Q: The target is an ANR family transcriptional regulator from Photorhabdus: MDITYFNFSQRAIQSEREEKYETAAIFWKKVSEHARHSSNRKWAEYRSELNSKRHSLHERHQQWQADNKRRRKEDGETKRLAGALKTHIDKENDSVSIKDIQQLIQKAKELEECGMFRRASEVYSEAIDRALTDKERERCTIDAKRCARKARLPHYCER

The starting minibinder is: MSEALEEVSEEAKEVIKGDPDLSELFSQWRRPHGAPPEDSGFSPEEREQYVRDDLRFIIEYARSRSSDEEKRRVLEELLERLS

Co-folded model of the target and the binder:
Amino acid sequence: MDITYFNFSQRAIQSEREEKYETAAIFWKKVSEHARHSSNRKWAEYRSELNSKRHSLHERHQQWQADNKRRRKEDGETKRLAGALKTHIDKENDSVSIKDIQQLIQKAKELEECGMFRRASEVYSEAIDRALTDKERERCTIDAKRCARKARLPHYCER
Amino acid sequence: MSEALEEVSEEAKEVIKGDPDLSELFSQWRRPHGAPPEDSGFSPEEREQYVRDDLRFIIEYARSRSSDEEKRRVLEELLERLS
Repeated sequence: MDITYFNFSQRAIQSEREEKYETAAIFWKKVSEHARHSSNRKWAEYRSELNSKRHSLHERHQQWQADNKRRRKEDGETKRLAGALKTHIDKENDSVSIKDIQQLIQKAKELEECGMFRRASEVYSEAIDRALTDKERERCTIDAKRCARKARLPHYCER
Repeated sequence: MSEALEEVSEEAKEVIKGDPDLSELFSQWRRPHGAPPEDSGFSPEEREQYVRDDLRFIIEYARSRSSDEEKRRVLEELLERLS
């Protein structure tokens, strides 16, 4: 038995146990290069390919979990902020005033700074409905469109 | 391969059927080179464990990716039958 073959085999096995699949694939490839028997070489080549595939799947799964966790955090923040905004709006629902529109604009700006562009766009659009002048309406329209465009960027896209 | 392992593998195949990456891994697992060679120095028990562990990986990964509660329950049952 080639001592190099044995050493690479042990490293490959240990790497698999540690779930270091890319490293395991490298060591199994080296095992195949030092195998004297074709059956052992074919087995090592298979293990190398298997661990390369495991690595790809493992990385995609970690990315999927990270995206899913971010989405749940964003949904929770959106629901909490929407709940707070709804409570505030309900307190003011019997009148429309210049003060109400400035509060909506300020809330939309805060949501935009938090990266909640879909929610910010909705709040700017609500301010449009309450605008008393054409200049206020135009400004809020521009801001709502800006936020709607930002909400479609891939890293903010809703699943 | 044992009859129990074969039964679990056939049920797993049906559950993962819609996932092309997992179906590819399953196909490779079923190939003749999916177990250590008899002249590899592994005992028969070690060879069986490799085959079992590779199937377990496929099933565990499918479970972790599934949002369907019924699929997850089926996959969990399959994992218990592999233990």

A: Every structure and binding outcome here is predicted rather than measured.

Q: The first variant is W29T/A35P/D54L. Binder W29 and A35 graze target Y46 and W43 respectively, while D54 forms salt bridges with target R47 and R54. Would these edits likely compromise the binder's hold?

A: Yes, the predicted hold weakens, so the start remains the baseline. No reliable pose emerges. Losing the salt bridges is a plausible cause, but the edits aren't separated.

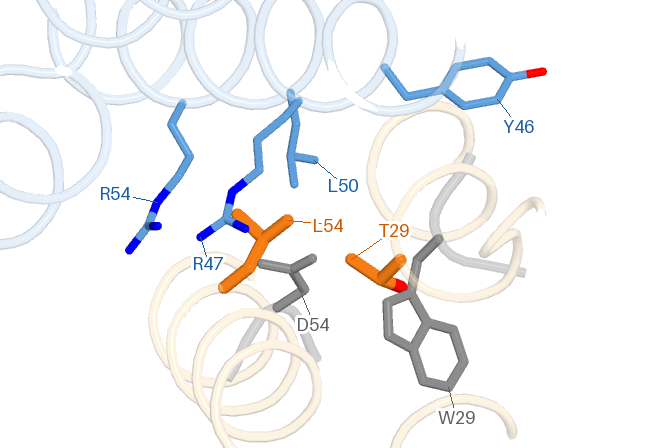
D54L and W29T near target Y46, R47, L50 and R54, with old side chains gray, new ones orange and target residues blue. Here and below, any dashes link polar atoms that lie close in one sampled model; a bond that most other predictions lack is treated as absent in the text.

Q: Binder F42, in a loop, rests against target I13. Y61, in helix 3, touches target L57 and H61 and hydrogen-bonds to the L57 backbone. Any binding benefit from F42Y/Y61R?

A: None, the pair is a predicted liability. The pose is too uncertain to show new contacts or point to either edit.

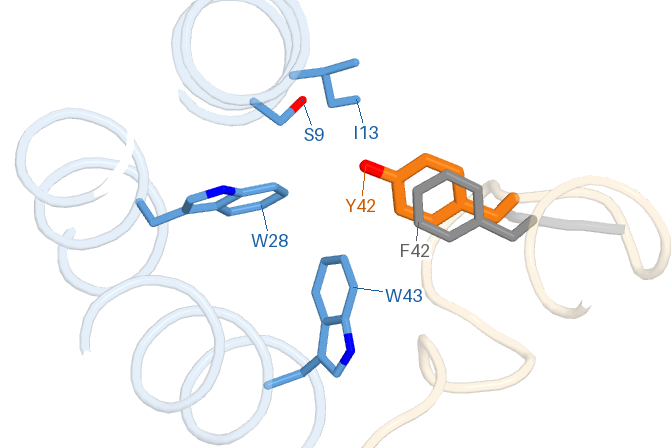
F42Y beside target S9, I13, W28 and W43.

Q: Binder Q28, in helix 2, brushes target Y46 and E49, and Y50, in helix 3, lies against target W43 and R47. What's Q28->V/Y50->M likely to do to binding?

A: Enhance it, by prediction, and this becomes the baseline. V28 meets target E49, L50 and K53, while M50 keeps the tyrosine's partners. The pose shifts, bringing binder E24, L25 and H33 against target K53, R54 and W43 respectively. Closer packing along helix 2 may explain the gain, though neither edit can take sole credit.

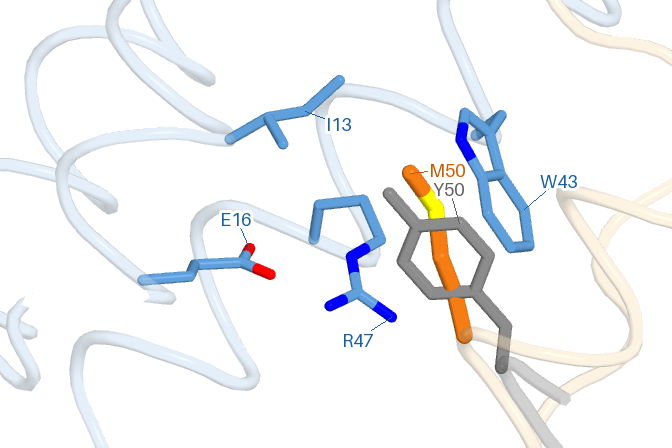
Y50->M among target I13, E16, W43 and R47.

Q: Binder E60, in helix 3, has no lasting contact with the target. Could E60->R boost affinity?

A: Yes, predicted binding improves, and the edit is kept. The arginine finds no stable partner either, although binder P37 gains contact with target S39. The contacts don't clearly explain the gain.

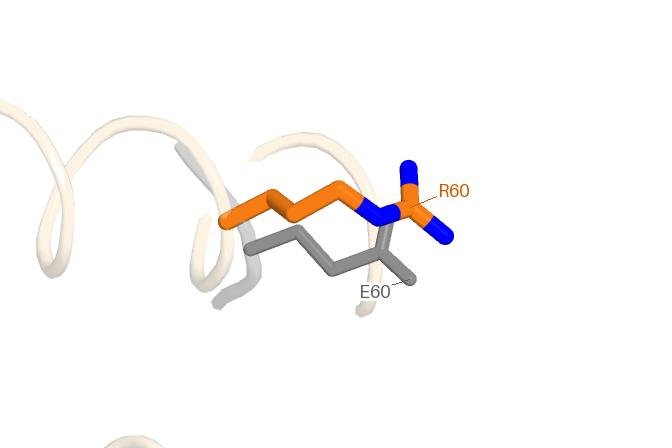
E60->R, with no target residue near enough to draw.

Q: Neither P32 in the binder's loop nor E76 in helix 4 consistently touches the target. Would P32->A/E76->R loosen the hold?

A: Yes, it is expected to, so both are dropped. A32 reaches target Y46 and R76 stays unengaged. Binder F42 and M50 gain contacts, but L22 and H33 lose theirs with target L57 and W43, and A35 loses a backbone hydrogen bond to target S39. The losses may outweigh the gains.

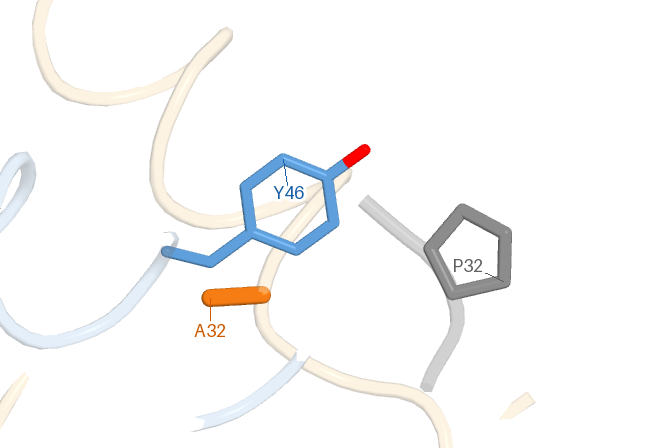
P32->A near target Y46, with the old binder overlaid on the new pose.

Q: Binder V28 touches target E49 and L50, loop residue P37 meets target H37, S39 and N40, and R65 in helix 3 skims target L57, H61 and W64. Any benefit from V28->F/P37->N/R65->M?

A: Yes, a predicted benefit, and all three join the baseline. F28 spreads across target Y46, E49, L50 and K53. N37 still touches target H37 and hydrogen-bonds to N40 through both backbone and side chain. M65 lies against target R60 and H61. Some contacts elsewhere go, but binder P36 and F42 gain target W43, and D19 forms a salt bridge with target R60. Broader packing and new polar bonds may both contribute.

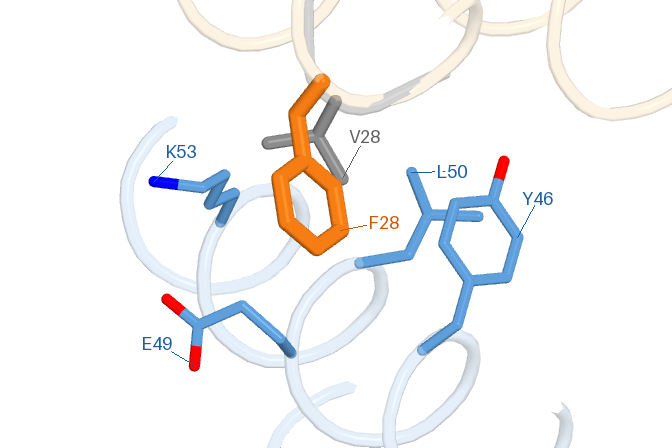
V28->F against target Y46, E49, L50 and K53, with the old binder overlaid on the new pose.

Q: With binder N37 bonded to target N40, what's the reversal N37->P likely to do?

A: Diminish predicted binding, so N37 stays. Proline touches target S39 and N40 without hydrogen bonds, and binder P36 and F42 lose target W43. Proline lacks both a backbone NH and a polar side chain, so this single edit suggests that asparagine's bonds help seat the loop.

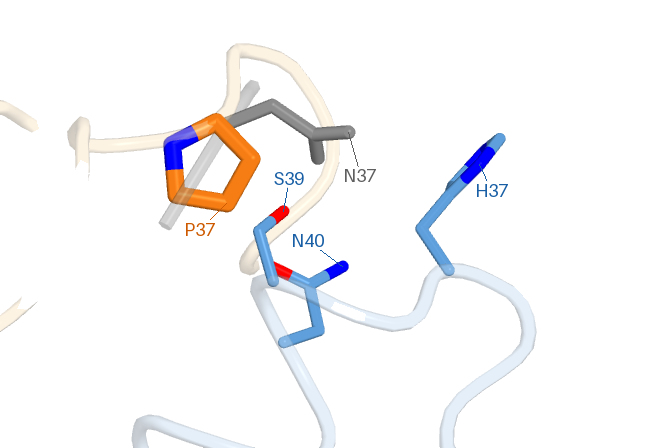
N37->P beside target H37, S39 and N40.

Q: G34, in the same binder loop, only grazes target W43. Could G34->Y strengthen binding?

A: No, modelled binding falls, and glycine stays. The tyrosine finds no regular partner, while binder P36 loses target W43, N37 its backbone bond to target N40, and D39 its hydrogen bond to target H37. A bulky residue here may distort the loop.

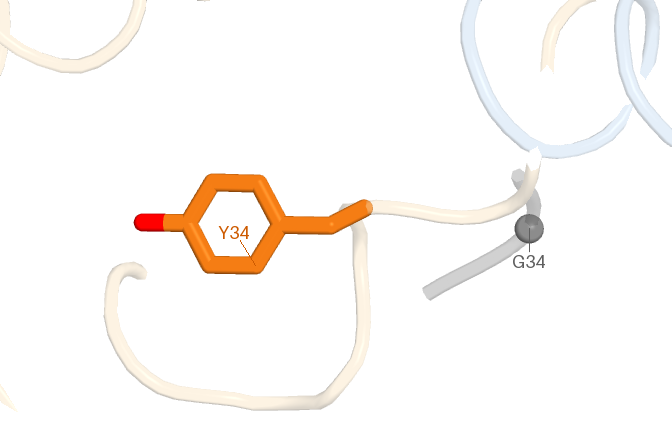
G34->Y, with the old binder overlaid on the new pose and no target residue near enough to draw.

Q: In helix 3, binder D54 pairs with target R47 and R54 but sits near the like-charged E16. F57 contacts target Y21 and R54, and Y61 touches target L57 and H61 and hydrogen-bonds to H58. Would D54->S/F57->Y/Y61->F compromise the hold?

A: Yes, the computed hold is weaker, and the baseline stands. S54 hydrogen-bonds to target R47, Y57 adds bonds to the target backbone at R54 and H58, and F61 gains target R60 but loses H58. The new hydrogen bonds may not repay the lost salt bridges, though any of the edits could contribute.

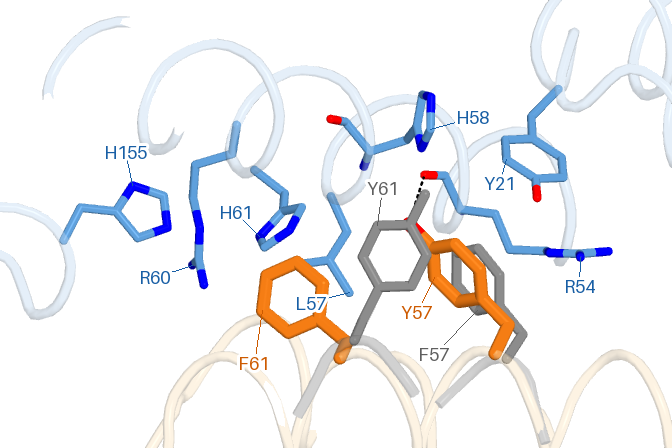
Y61->F and F57->Y near target Y21, R54, L57, H58, R60 and H61.

Q: Binder D19, in a loop, and E24, in helix 2, form salt bridges with target R60 and K53 respectively. M65 rests on target R60 and H61. Any benefit from D19->E/E24->W/M65->E?

A: None. The set is a large predicted liability and is dropped. E19 loses its partner, W24 touches target K53 without a charge to pair with it, and E65 only brushes target H61. Binder L25 and F28 lose contacts too. Giving up salt bridges and nonpolar packing together probably accounts for it.

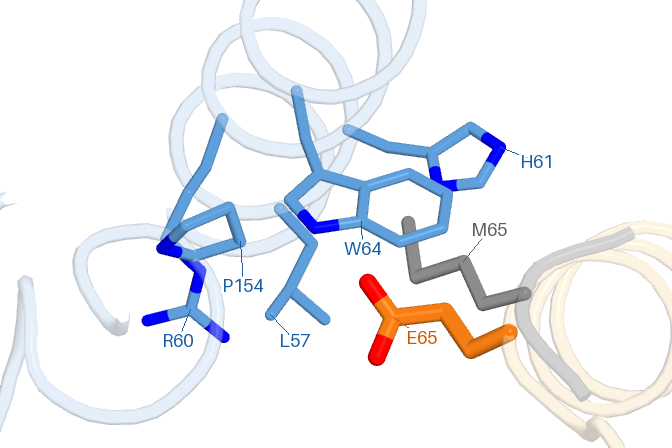
M65->E near target L57, R60, H61 and W64.

Q: Binder loop residue S40 makes a backbone hydrogen bond to target Y5 and touches W43. What's S40->W likely to do?

A: Sharply diminish predicted binding, so serine stays. The pose shifts and tryptophan meets target M1 instead. Binder R47 gains a hydrogen bond to target N40, but N37 and D39 lose bonds to target N40 and H37. The ring seems too large for serine's place.

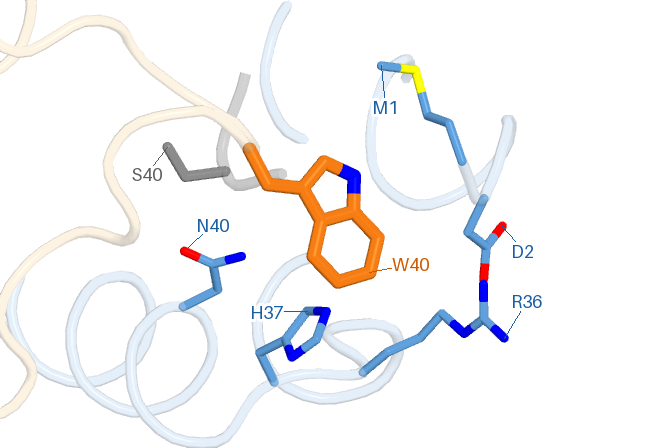
S40->W near target M1, H37 and N40, with the old binder overlaid on the new pose.

Q: Binder D54 bridges target R47 and R54 and also touches L50. Could D54->K boost affinity?

A: No, predicted affinity drops steeply, and aspartate stays. Lysine keeps target L50 and hydrogen-bonds to Y46, but the salt bridges vanish, and binder D19 and L25 lose contacts. The target's arginines apparently favor a negative partner, consistent with the setbacks in the variants carrying leucine or serine here.

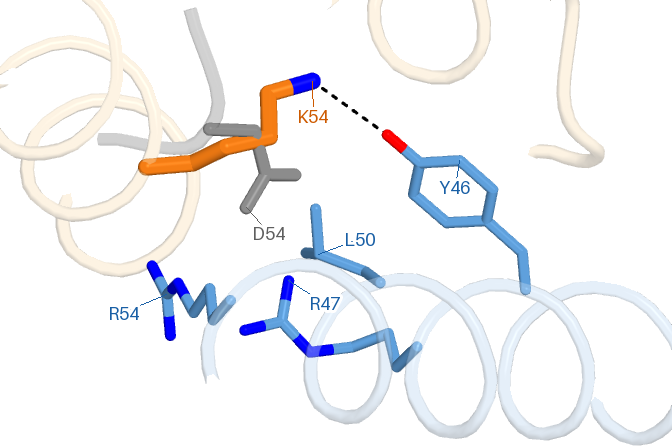
D54->K among target Y46, R47, L50 and R54.

Q: Binder L25, in helix 2, nestles among target L50, K53, R54 and L57. D19 pairs with target R60, and loop residue D39 hydrogen-bonds to target H37. Would D19->I/L25->D/D39->N weaken the hold?

A: Yes, severely in the prediction, so none is kept. D25 forms a salt bridge with target K53 but loses leucine's other partners. I19 disengages, N39 makes only glancing contacts, and binder D21 and E24 lose their salt bridges. A charge in a nonpolar patch may be part of the cost.

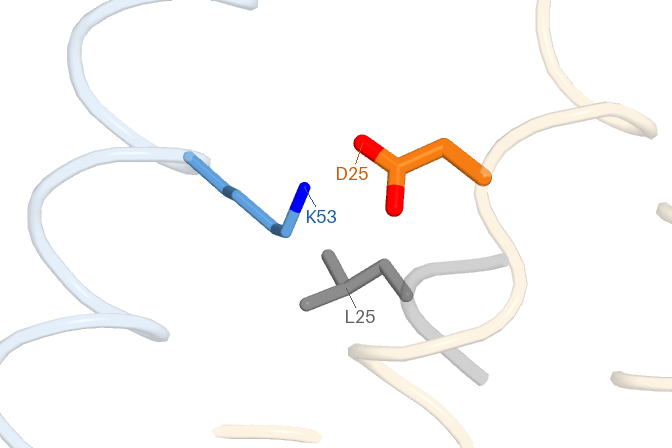
L25->D beside target K53, with the old binder overlaid on the new pose.

Q: Any benefit from L25->R alone, replacing that leucine between target L50 and L57?

A: None. Predicted binding is far worse, and leucine stays. Arginine holds no stable contact, and the salt bridges from binder D19, D21 and E24 all disappear. Leucine probably anchors helix 2 and positions those acids against target R60 and K53.

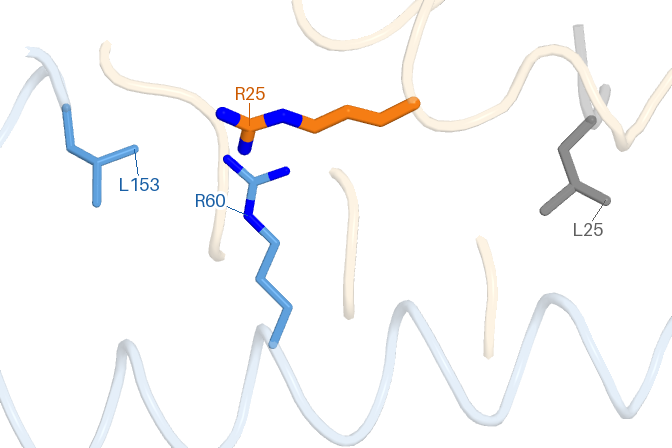
L25->R with target R60 and L153, the old binder overlaid on the new pose.

Q: Binder loop residue P36 leans on target W43. What's P36->Q likely to do?

A: Greatly reduce modelled binding, so proline stays. Glutamine still touches target W43, but binder N37 loses its bonds to target N40, and F42 parts from target W43. Proline's rigid ring may matter mainly for shaping the loop.

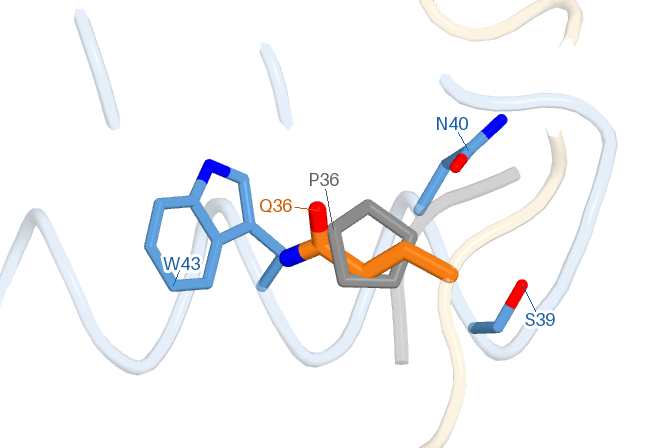
P36->Q near target S39, N40 and W43.

Q: Binder G34 grazes target W43, F42 sits among target S9, I13, W28 and W43, and S64 in helix 3 skims target H61 and W64. Could G34->A/F42->Y/S64->D boost binding?

A: No, predicted binding stays about level, and the baseline is unchanged. A34 reaches target S39 and K42, Y42 keeps all its partners but S9, and D64 hydrogen-bonds to target H61. Meanwhile binder S40 loses target Y5, and M50 loses target W28 and W43. Gains and losses may cancel.

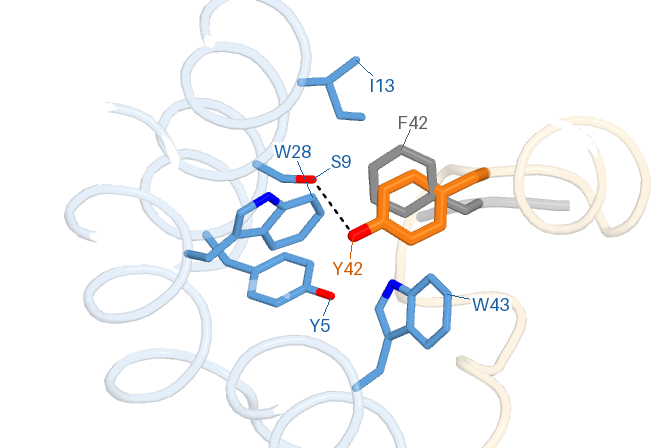
F42->Y among target Y5, S9, I13, W28 and W43.

Q: Which design comes out best overall?

A: The one carrying Q28->F/P37->N/Y50->M/E60->R/R65->M, predicted to bind far better than the start, with a confidently modelled interface: MSEALEEVSEEAKEVIKGDPDLSELFSFWRRPHGAPNEDSGFSPEEREQMVRDDLRFIIRYARSMSSDEEKRRVLEELLERLS

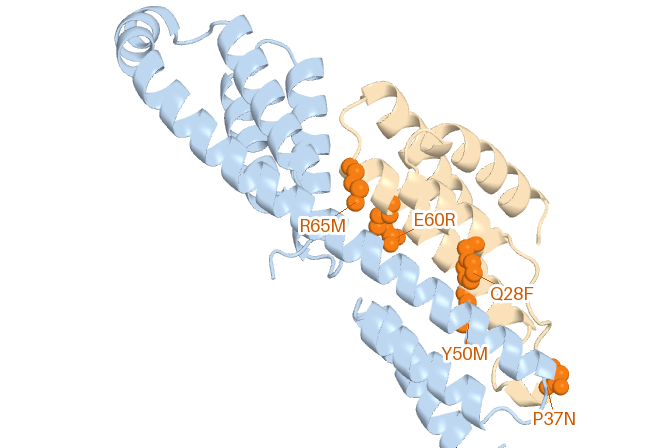
The final complex, with the target pale blue, the binder pale orange and side chains that differ from the start as orange spheres.

Q: What does this target want from a binder?

A: The predictions favor nonpolar side chains along the target stretch from Y46 to H61: binder L25, F28 and M65, with aromatic F57 and Y61. They also favor acids facing its basic residues, with binder D54 at target R47 and R54, D19 and D21 at target R60, and E24 at target K53.

In the binder's loop, they favor rigid P36, hydrogen-bonding N37 and small residues at 34 and 40. An aromatic ring at 42 joins M50 in covering target I13, W28 and W43.

They disfavor charge at binder position 25, loss of the acid at 54, and edits that crowd or loosen the loop. A new contact is seldom a predicted gain when it costs the neighbors theirs.